Client: The target is a LysR family transcriptional regulator from Holdemanella, possibly just one domain: MNLTKYDVFFKVLETKTISQAAKELGYSQSAVSQTIKSLEEELEATLFIRQKSGVILSKDGHAYLPYLKSVQASLANLRTKKQEMKGLDQAILRIGTFTSISRHLLPSLMKEFIEMYNLNCIKVNIQILNNNY

The starting nanobody is: QVQLQESGGGLVQSGGSLRLSCAASRNYVISGIVGWYRQAPGNQRELVASIDLFDRTKYVDSVKGRFTISRDIAENTVYLQMNSLNPEDTAVYYCKGELLDDDKLDDYWGKGTQVTVSS

Structure prediction before any mutation:
Amino acid sequence: MNLTKYDVFFKVLETKTISQAAKELGYSQSAVSQTIKSLEEELEATLFIRQKSGVILSKDGHAYLPYLKSVQASLANLRTKKQEMKGLDQAILRIGTFTSISRHLLPSLMKEFIEMYNLNCIKVNIQILNNNY
Amino acid sequence: QVQLQESGGGLVQSGGSLRLSCAASRNYVISGIVGWYRQAPGNQRELVASIDLFDRTKYVDSVKGRFTISRDIAENTVYLQMNSLNPEDTAVYYCKGELLDDDKLDDYWGKGTQVTVSS
């Protein structure tokens, strides 16, 4: 997913400078600065105070912080769901089984599992477990 | 002028619990890392726990699993929940925090609160 203005806000908060945030995000400093300004215009508040060595979060920034954290957490959940849906298509399934189970039951169980979840790209790694070990 | 004020100390029996509070005065916002430190008589002051703006926490090994640091941004307060206390936890506990006053961010210490754990 594309980076959002909230990703930019939290990167600036973490790095405490526009320049380091830009470097870590792969953006120009002006793009980072304009993204922060856009968020500040939307909230009608100044979020960061410029210092000689970088930026610090303002009092208004602190007031908004719990709500910005909530938005960022929801975005993280959405991204996680996207990866889960993508992961089911490309999962490596590792199954430990005994020889008799793998020959008689596992093929039909695997077929049913793949059909039930509409999985197209699963690698299956079957390992024969030996009780003599 | 008191910028940080600890409370919640006292006398407690071994195995008991206390919750310490560290509140910033209304003119300051707890803006950065806040730490709890302790100093037993004859010892150096040591970091016990810290929390940052991202709620990332650190603990000294001797308190892991027993102490929990947390913050309440709306109340401008940081807490240290101390469980399963033992006599070795006896100390004066200090809060140190990065506080914002208008445009300036500085470090401040509280005055300390005594915690005494009896055997």

Where does it sit?

Consultant: Across the target's helical residues F10, L13, E14, K59, H62, P66 and K69, and a strand-and-loop patch including I49, Q51, I56 and S58. Broadly, CDR1 meets K59 and H62, CDR2 lies on the helices, and CDR3 covers the strands and K59. Numbering is sequential along each chain. All structures and binding effects here are computed by a model, not measured.

Client: What does S31→V do in CDR1?

Consultant: Computed binding goes down sharply. Binder S31 rests against target H62 and hydrogen-bonds to it, whereas the valine variant has no reliable pose. Valine is bulkier and lacks the hydroxyl, and either could matter.

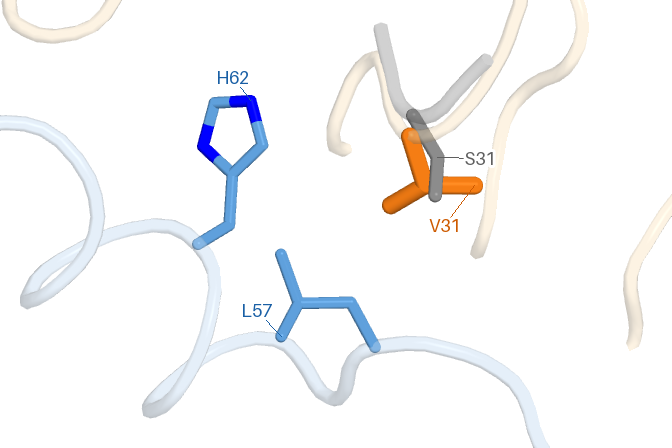
S31→V is shown near target L57 and H62, with the old side chain gray, the new one orange and target residues blue. Each close-up shows one of several predicted models, with close polar atoms joined by dashes; the text goes by what most predictions agree on, which may be fewer bonds.

Client: And E98→P in CDR3?

Consultant: Computed binding goes up, making this the working design. Neither residue holds a steady target contact, but binder L53 gains packing against target L65. Proline restricts the backbone, so it may help indirectly through loop shape.

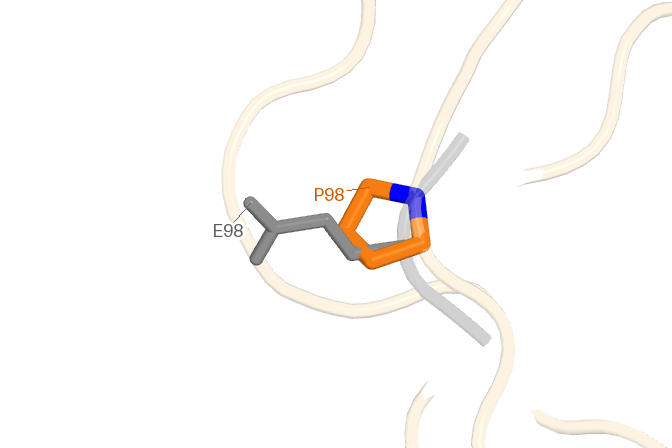
E98→P is shown, with no target residue close enough to draw.

Client: What about I30→K in CDR1?

Consultant: It sends computed binding far down. Binder I30 only grazes target H62, yet with lysine the nanobody cannot be placed confidently. So faint a contact explains little; perhaps isoleucine supports the loop itself.

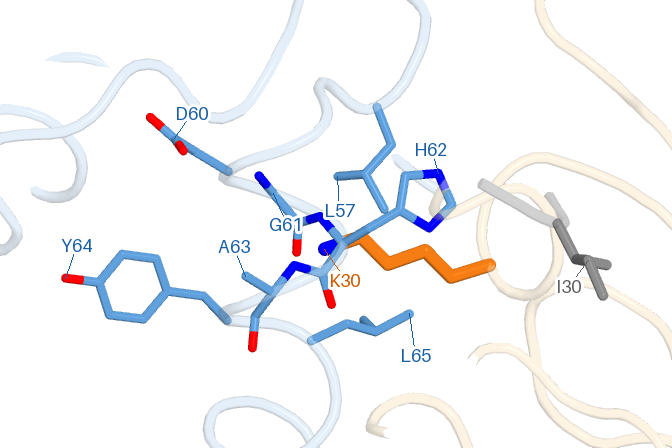
I30→K is laid onto the earlier pose, near target L57, H62 and L65.

Client: How does D102→F fare in CDR3?

Consultant: Computed binding drops steeply. Binder D102 forms a salt bridge with target K59, which phenylalanine cannot do, and the variant has no dependable pose. Losing the negative charge is a plausible cause.

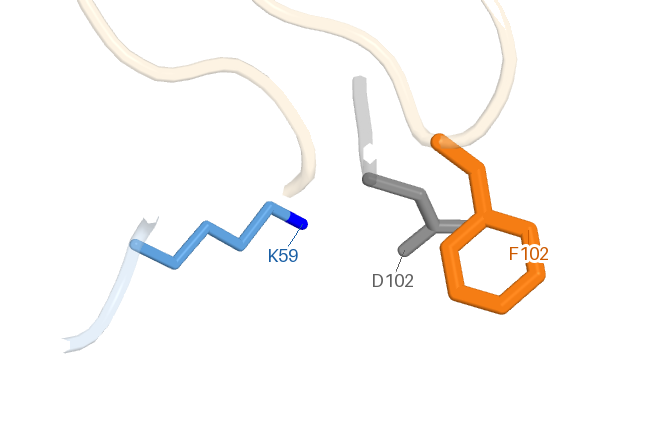
D102→F is laid onto the earlier pose beside target K59.

Client: And L53→D in CDR2?

Consultant: Computed binding goes far down. Binder L53 packs against target H62 and L65 while its backbone hydrogen-bonds to target K69. Aspartate yields no convincing pose, probably because a charged group is a poor substitute for that nonpolar packing.

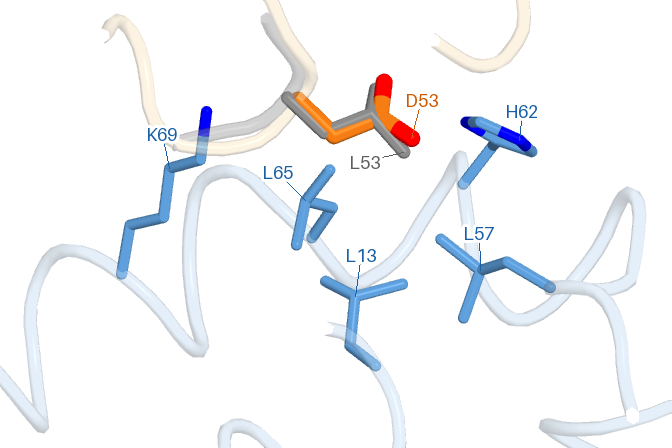
L53→D is shown among target L13, L57, H62, L65 and K69.

Client: What happens with V29→I in CDR1?

Consultant: Computed binding rises, and the swap joins E98→P in the working design. Isoleucine touches target K59 and H62 just as valine does, while binder N27 loses its backbone hydrogen bond to K59. The contacts alone don't explain the gain, though the extra carbon may fill the space better.

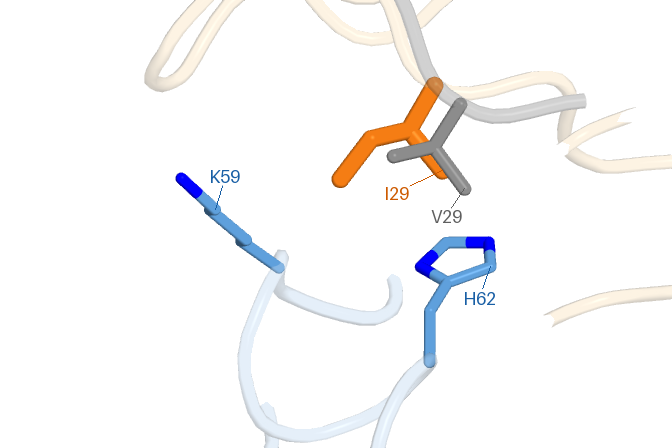
V29→I is shown beside target K59 and H62.

Client: What about D55→V in CDR2?

Consultant: That takes computed binding down a long way. Binder D55 makes a salt bridge with target K69, whereas valine merely brushes it. This suggests the charge pairing matters.

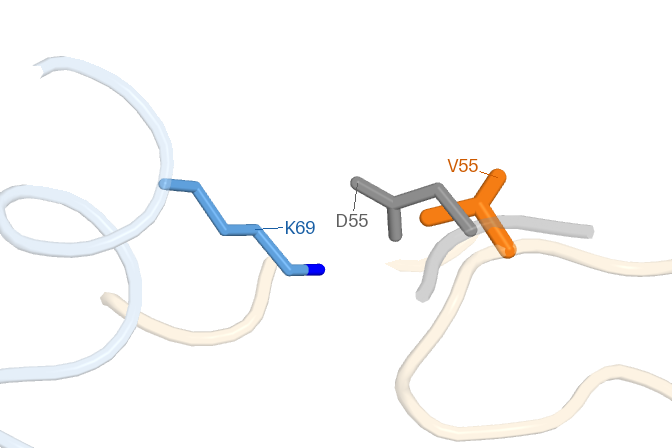
D55→V is shown beside target K69.

Client: And I29→F?

Consultant: Computed binding falls heavily. Phenylalanine keeps isoleucine's contact with target K59 but loses H62, and binder S31 stops packing against H62 too. The ring seems too large or rigid to preserve that arrangement.

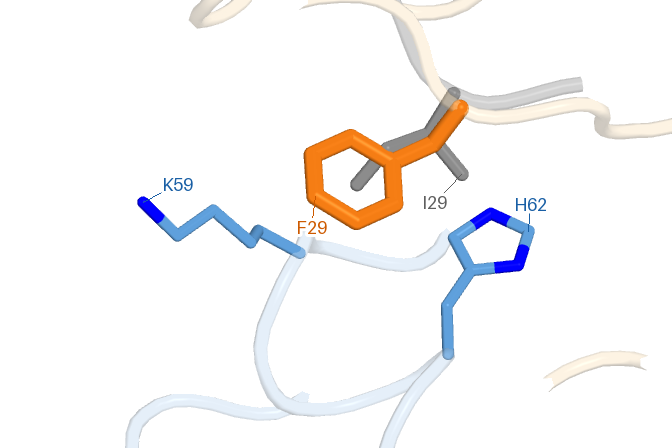
I29→F is shown beside target K59 and H62.

Client: What does L100→I do in CDR3?

Consultant: Computed binding goes down. In the working design, L100 lies against target S58. Isoleucine keeps that contact and adds target I56, and binder N27 regains its backbone hydrogen bond to target K59. These gains don't explain the decline; leucine's shape may simply fit better.

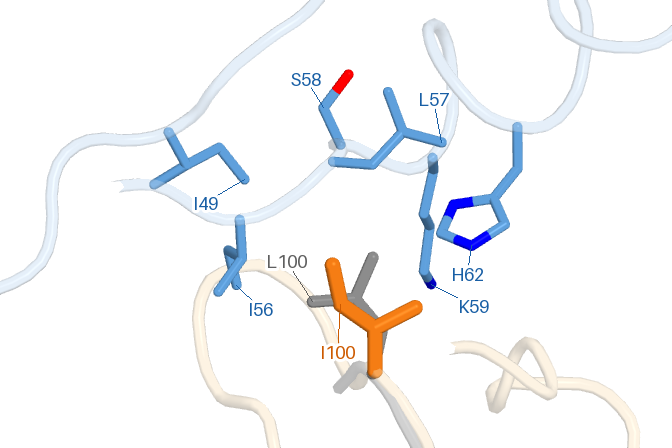
L100→I is shown near target I56, S58 and K59.

Client: How about I33→V + D101→K, in CDR1 and CDR3?

Consultant: Together they bring computed binding up, and both enter the working design. Neither position has a lasting target contact before or after, so the contacts offer no explanation, and neither swap can be credited alone.

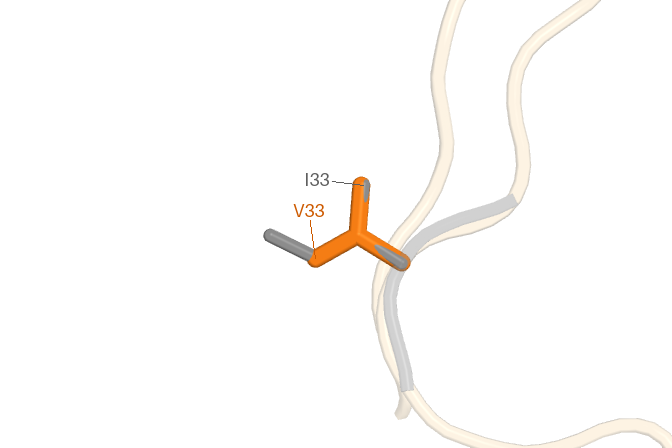
I33→V is shown, with no target residue close enough to draw.

Client: And I29→Y + L53→H?

Consultant: Computed binding goes down sharply. In the working design, I29 touches target K59 and H62, while L53 packs against target L65 and keeps its backbone bond to K69. The variant has no reliable pose. Tyrosine may share phenylalanine's difficulty at position 29, but the two swaps' effects cannot be separated.

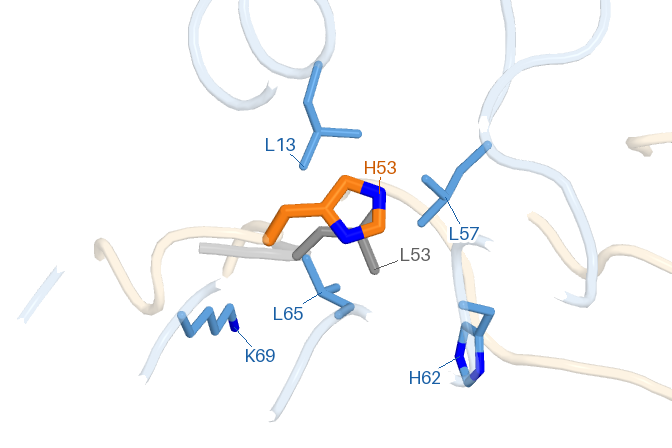
L53→H is shown among target L13, L57, H62, L65 and K69.

Client: What about L53→G + L105→Y?

Consultant: The pair drives computed binding far down. Glycine removes the side chain that meets target L65, and tyrosine enlarges the CDR3 residue resting on target I56. No trustworthy pose emerges, and either swap or both could be responsible.

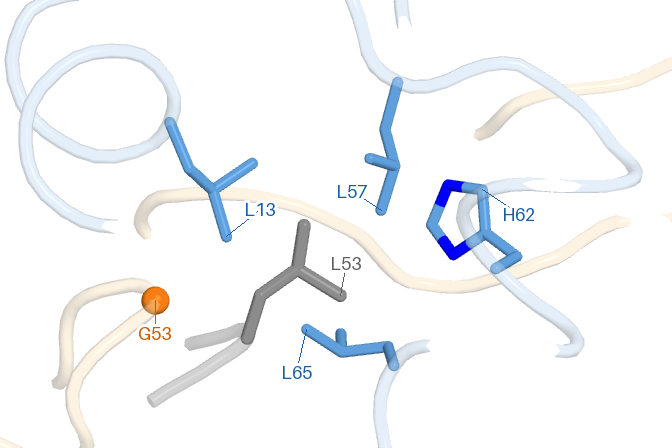
L53→G is shown among target L13, L57, H62 and L65.

Client: How does F54→N fare in CDR2?

Consultant: Computed binding declines. Binder F54 spreads across target F10, L13 and E14, while asparagine reaches only L13. Binder L53 picks up target L13 and L57, and binder R56 adds packing against target E14, but these apparently cannot replace the broad aromatic surface.

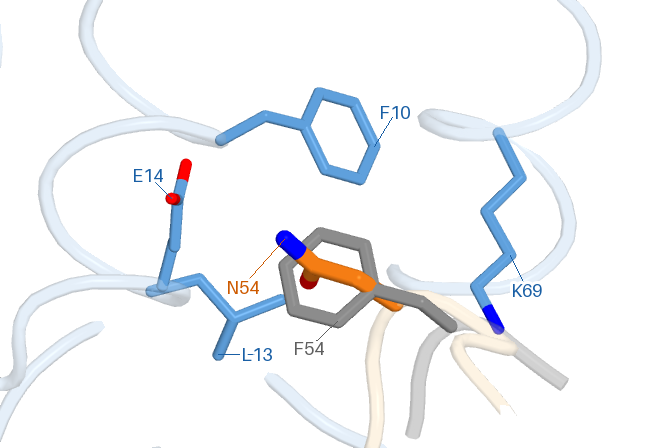
F54→N is shown near target F10, L13, E14 and K69.

Client: And D107→E in CDR3?

Consultant: Computed binding holds about level, so the working design keeps D107. Neither residue steadily touches the target and the charge is unchanged, which fits a neutral result.

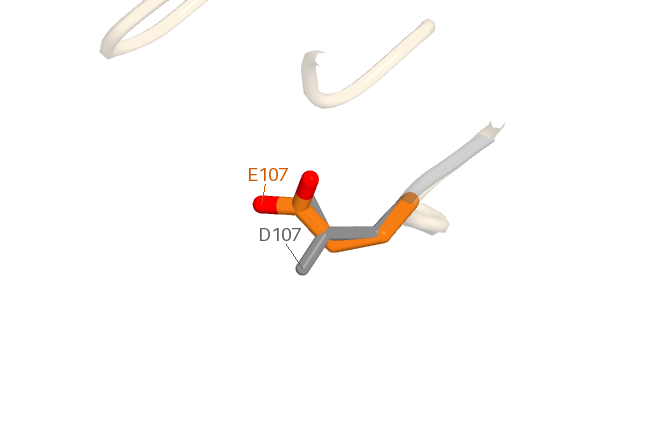
D107→E is shown, with no target residue close enough to draw.

Client: What does S31→G do?

Consultant: Computed binding goes down steeply. Glycine lacks the side chain with which binder S31 touches and hydrogen-bonds to target H62, and the model cannot settle on a pose. Since smaller glycine and bulkier valine both do badly, the hydroxyl is probably important.

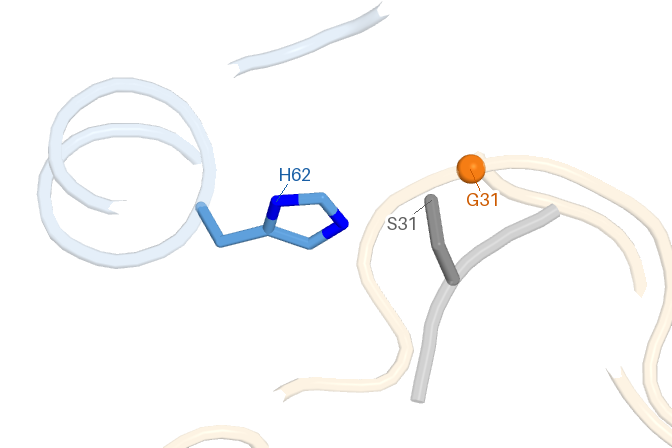
S31→G is laid onto the earlier pose beside target H62.

Client: And L100→Y?

Consultant: Down goes computed binding, by a wide margin. Binder L100 now rests against target S58 and K59. Tyrosine keeps both, adds target I56 and H62, and hydrogen-bonds to the backbone of K59. The added contacts don't account for the loss, though the ring might disturb the fit around H62.

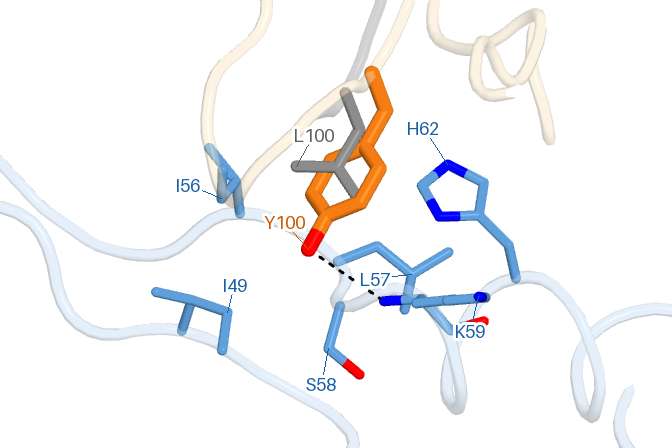
L100→Y is shown near target I56, S58, K59 and H62.

Client: What about S31→K + L53→Y?

Consultant: Computed binding drops a long way. A long, charged side chain replaces the serine bonded to target H62, and a large ring replaces the leucine against target L65. With no dependable pose and both swaps made together, the cause stays unresolved.

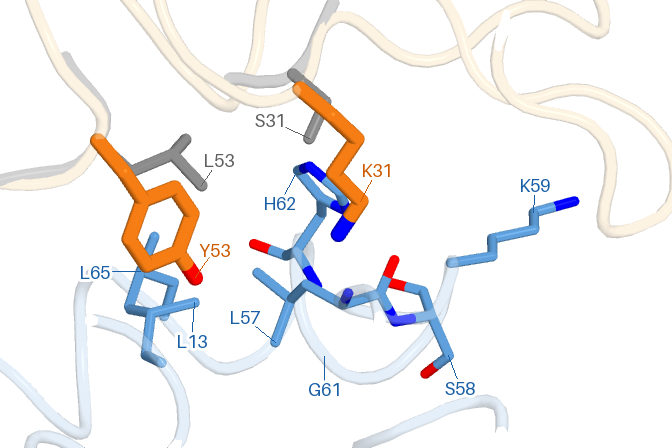
S31→K + L53→Y is laid onto the earlier pose, near target L13, L57, K59, H62 and L65.

Client: Which design comes out best overall?

Consultant: The one carrying V29→I + I33→V + E98→P + D101→K. Its computed binding is far above the start's, and its interface is predicted with confidence.

Its sequence is: QVQLQESGGGLVQSGGSLRLSCAASRNYIISGVVGWYRQAPGNQRELVASIDLFDRTKYVDSVKGRFTISRDIAENTVYLQMNSLNPEDTAVYYCKGPLLKDDKLDDYWGKGTQVTVSS

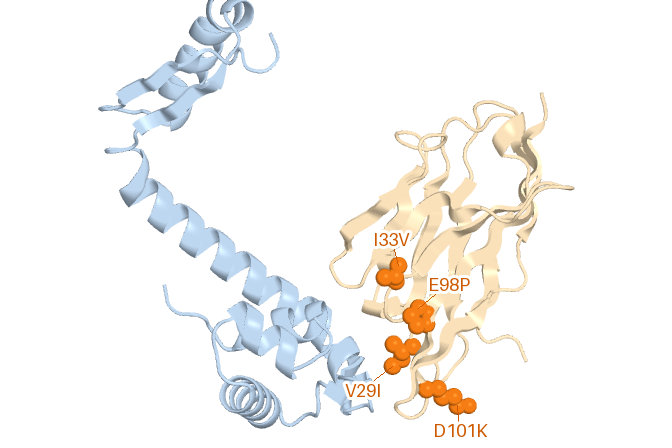
The final complex shows the target in pale blue and the binder in pale orange, with side chains that differ from the start as orange spheres.

Client: So what does this target want from a binder?

Consultant: The predictions favor a close fit around target H62: serine at binder position 31 for its hydrogen bond, and a medium aliphatic side chain at 29, with isoleucine ahead of valine. In CDR2 they favor leucine at 53 against target L65, phenylalanine at 54 over target F10, L13 and E14, and a negative charge at 55 facing target K69. In CDR3 they prefer leucine at 100, beside target S58 and K59.

Binder R56 also forms a salt bridge with target E14, framework I73 meets target L65 and P66, and binder D103 and L105 meet target I49 and I56 respectively, though no variant tests these individually. Binder D102 looks worth keeping, even though its salt bridge is absent from the final interface. Away from direct contact, the predictions favor binder P98 and the pair V33 and K101.

They argue against aromatic rings at binder positions 29, 100 and 102, lysine at 30, aspartate at 53, and losing the hydroxyl at 31 or the charge at 55. Above all, they favor matching shape and chemistry over simply adding contacts.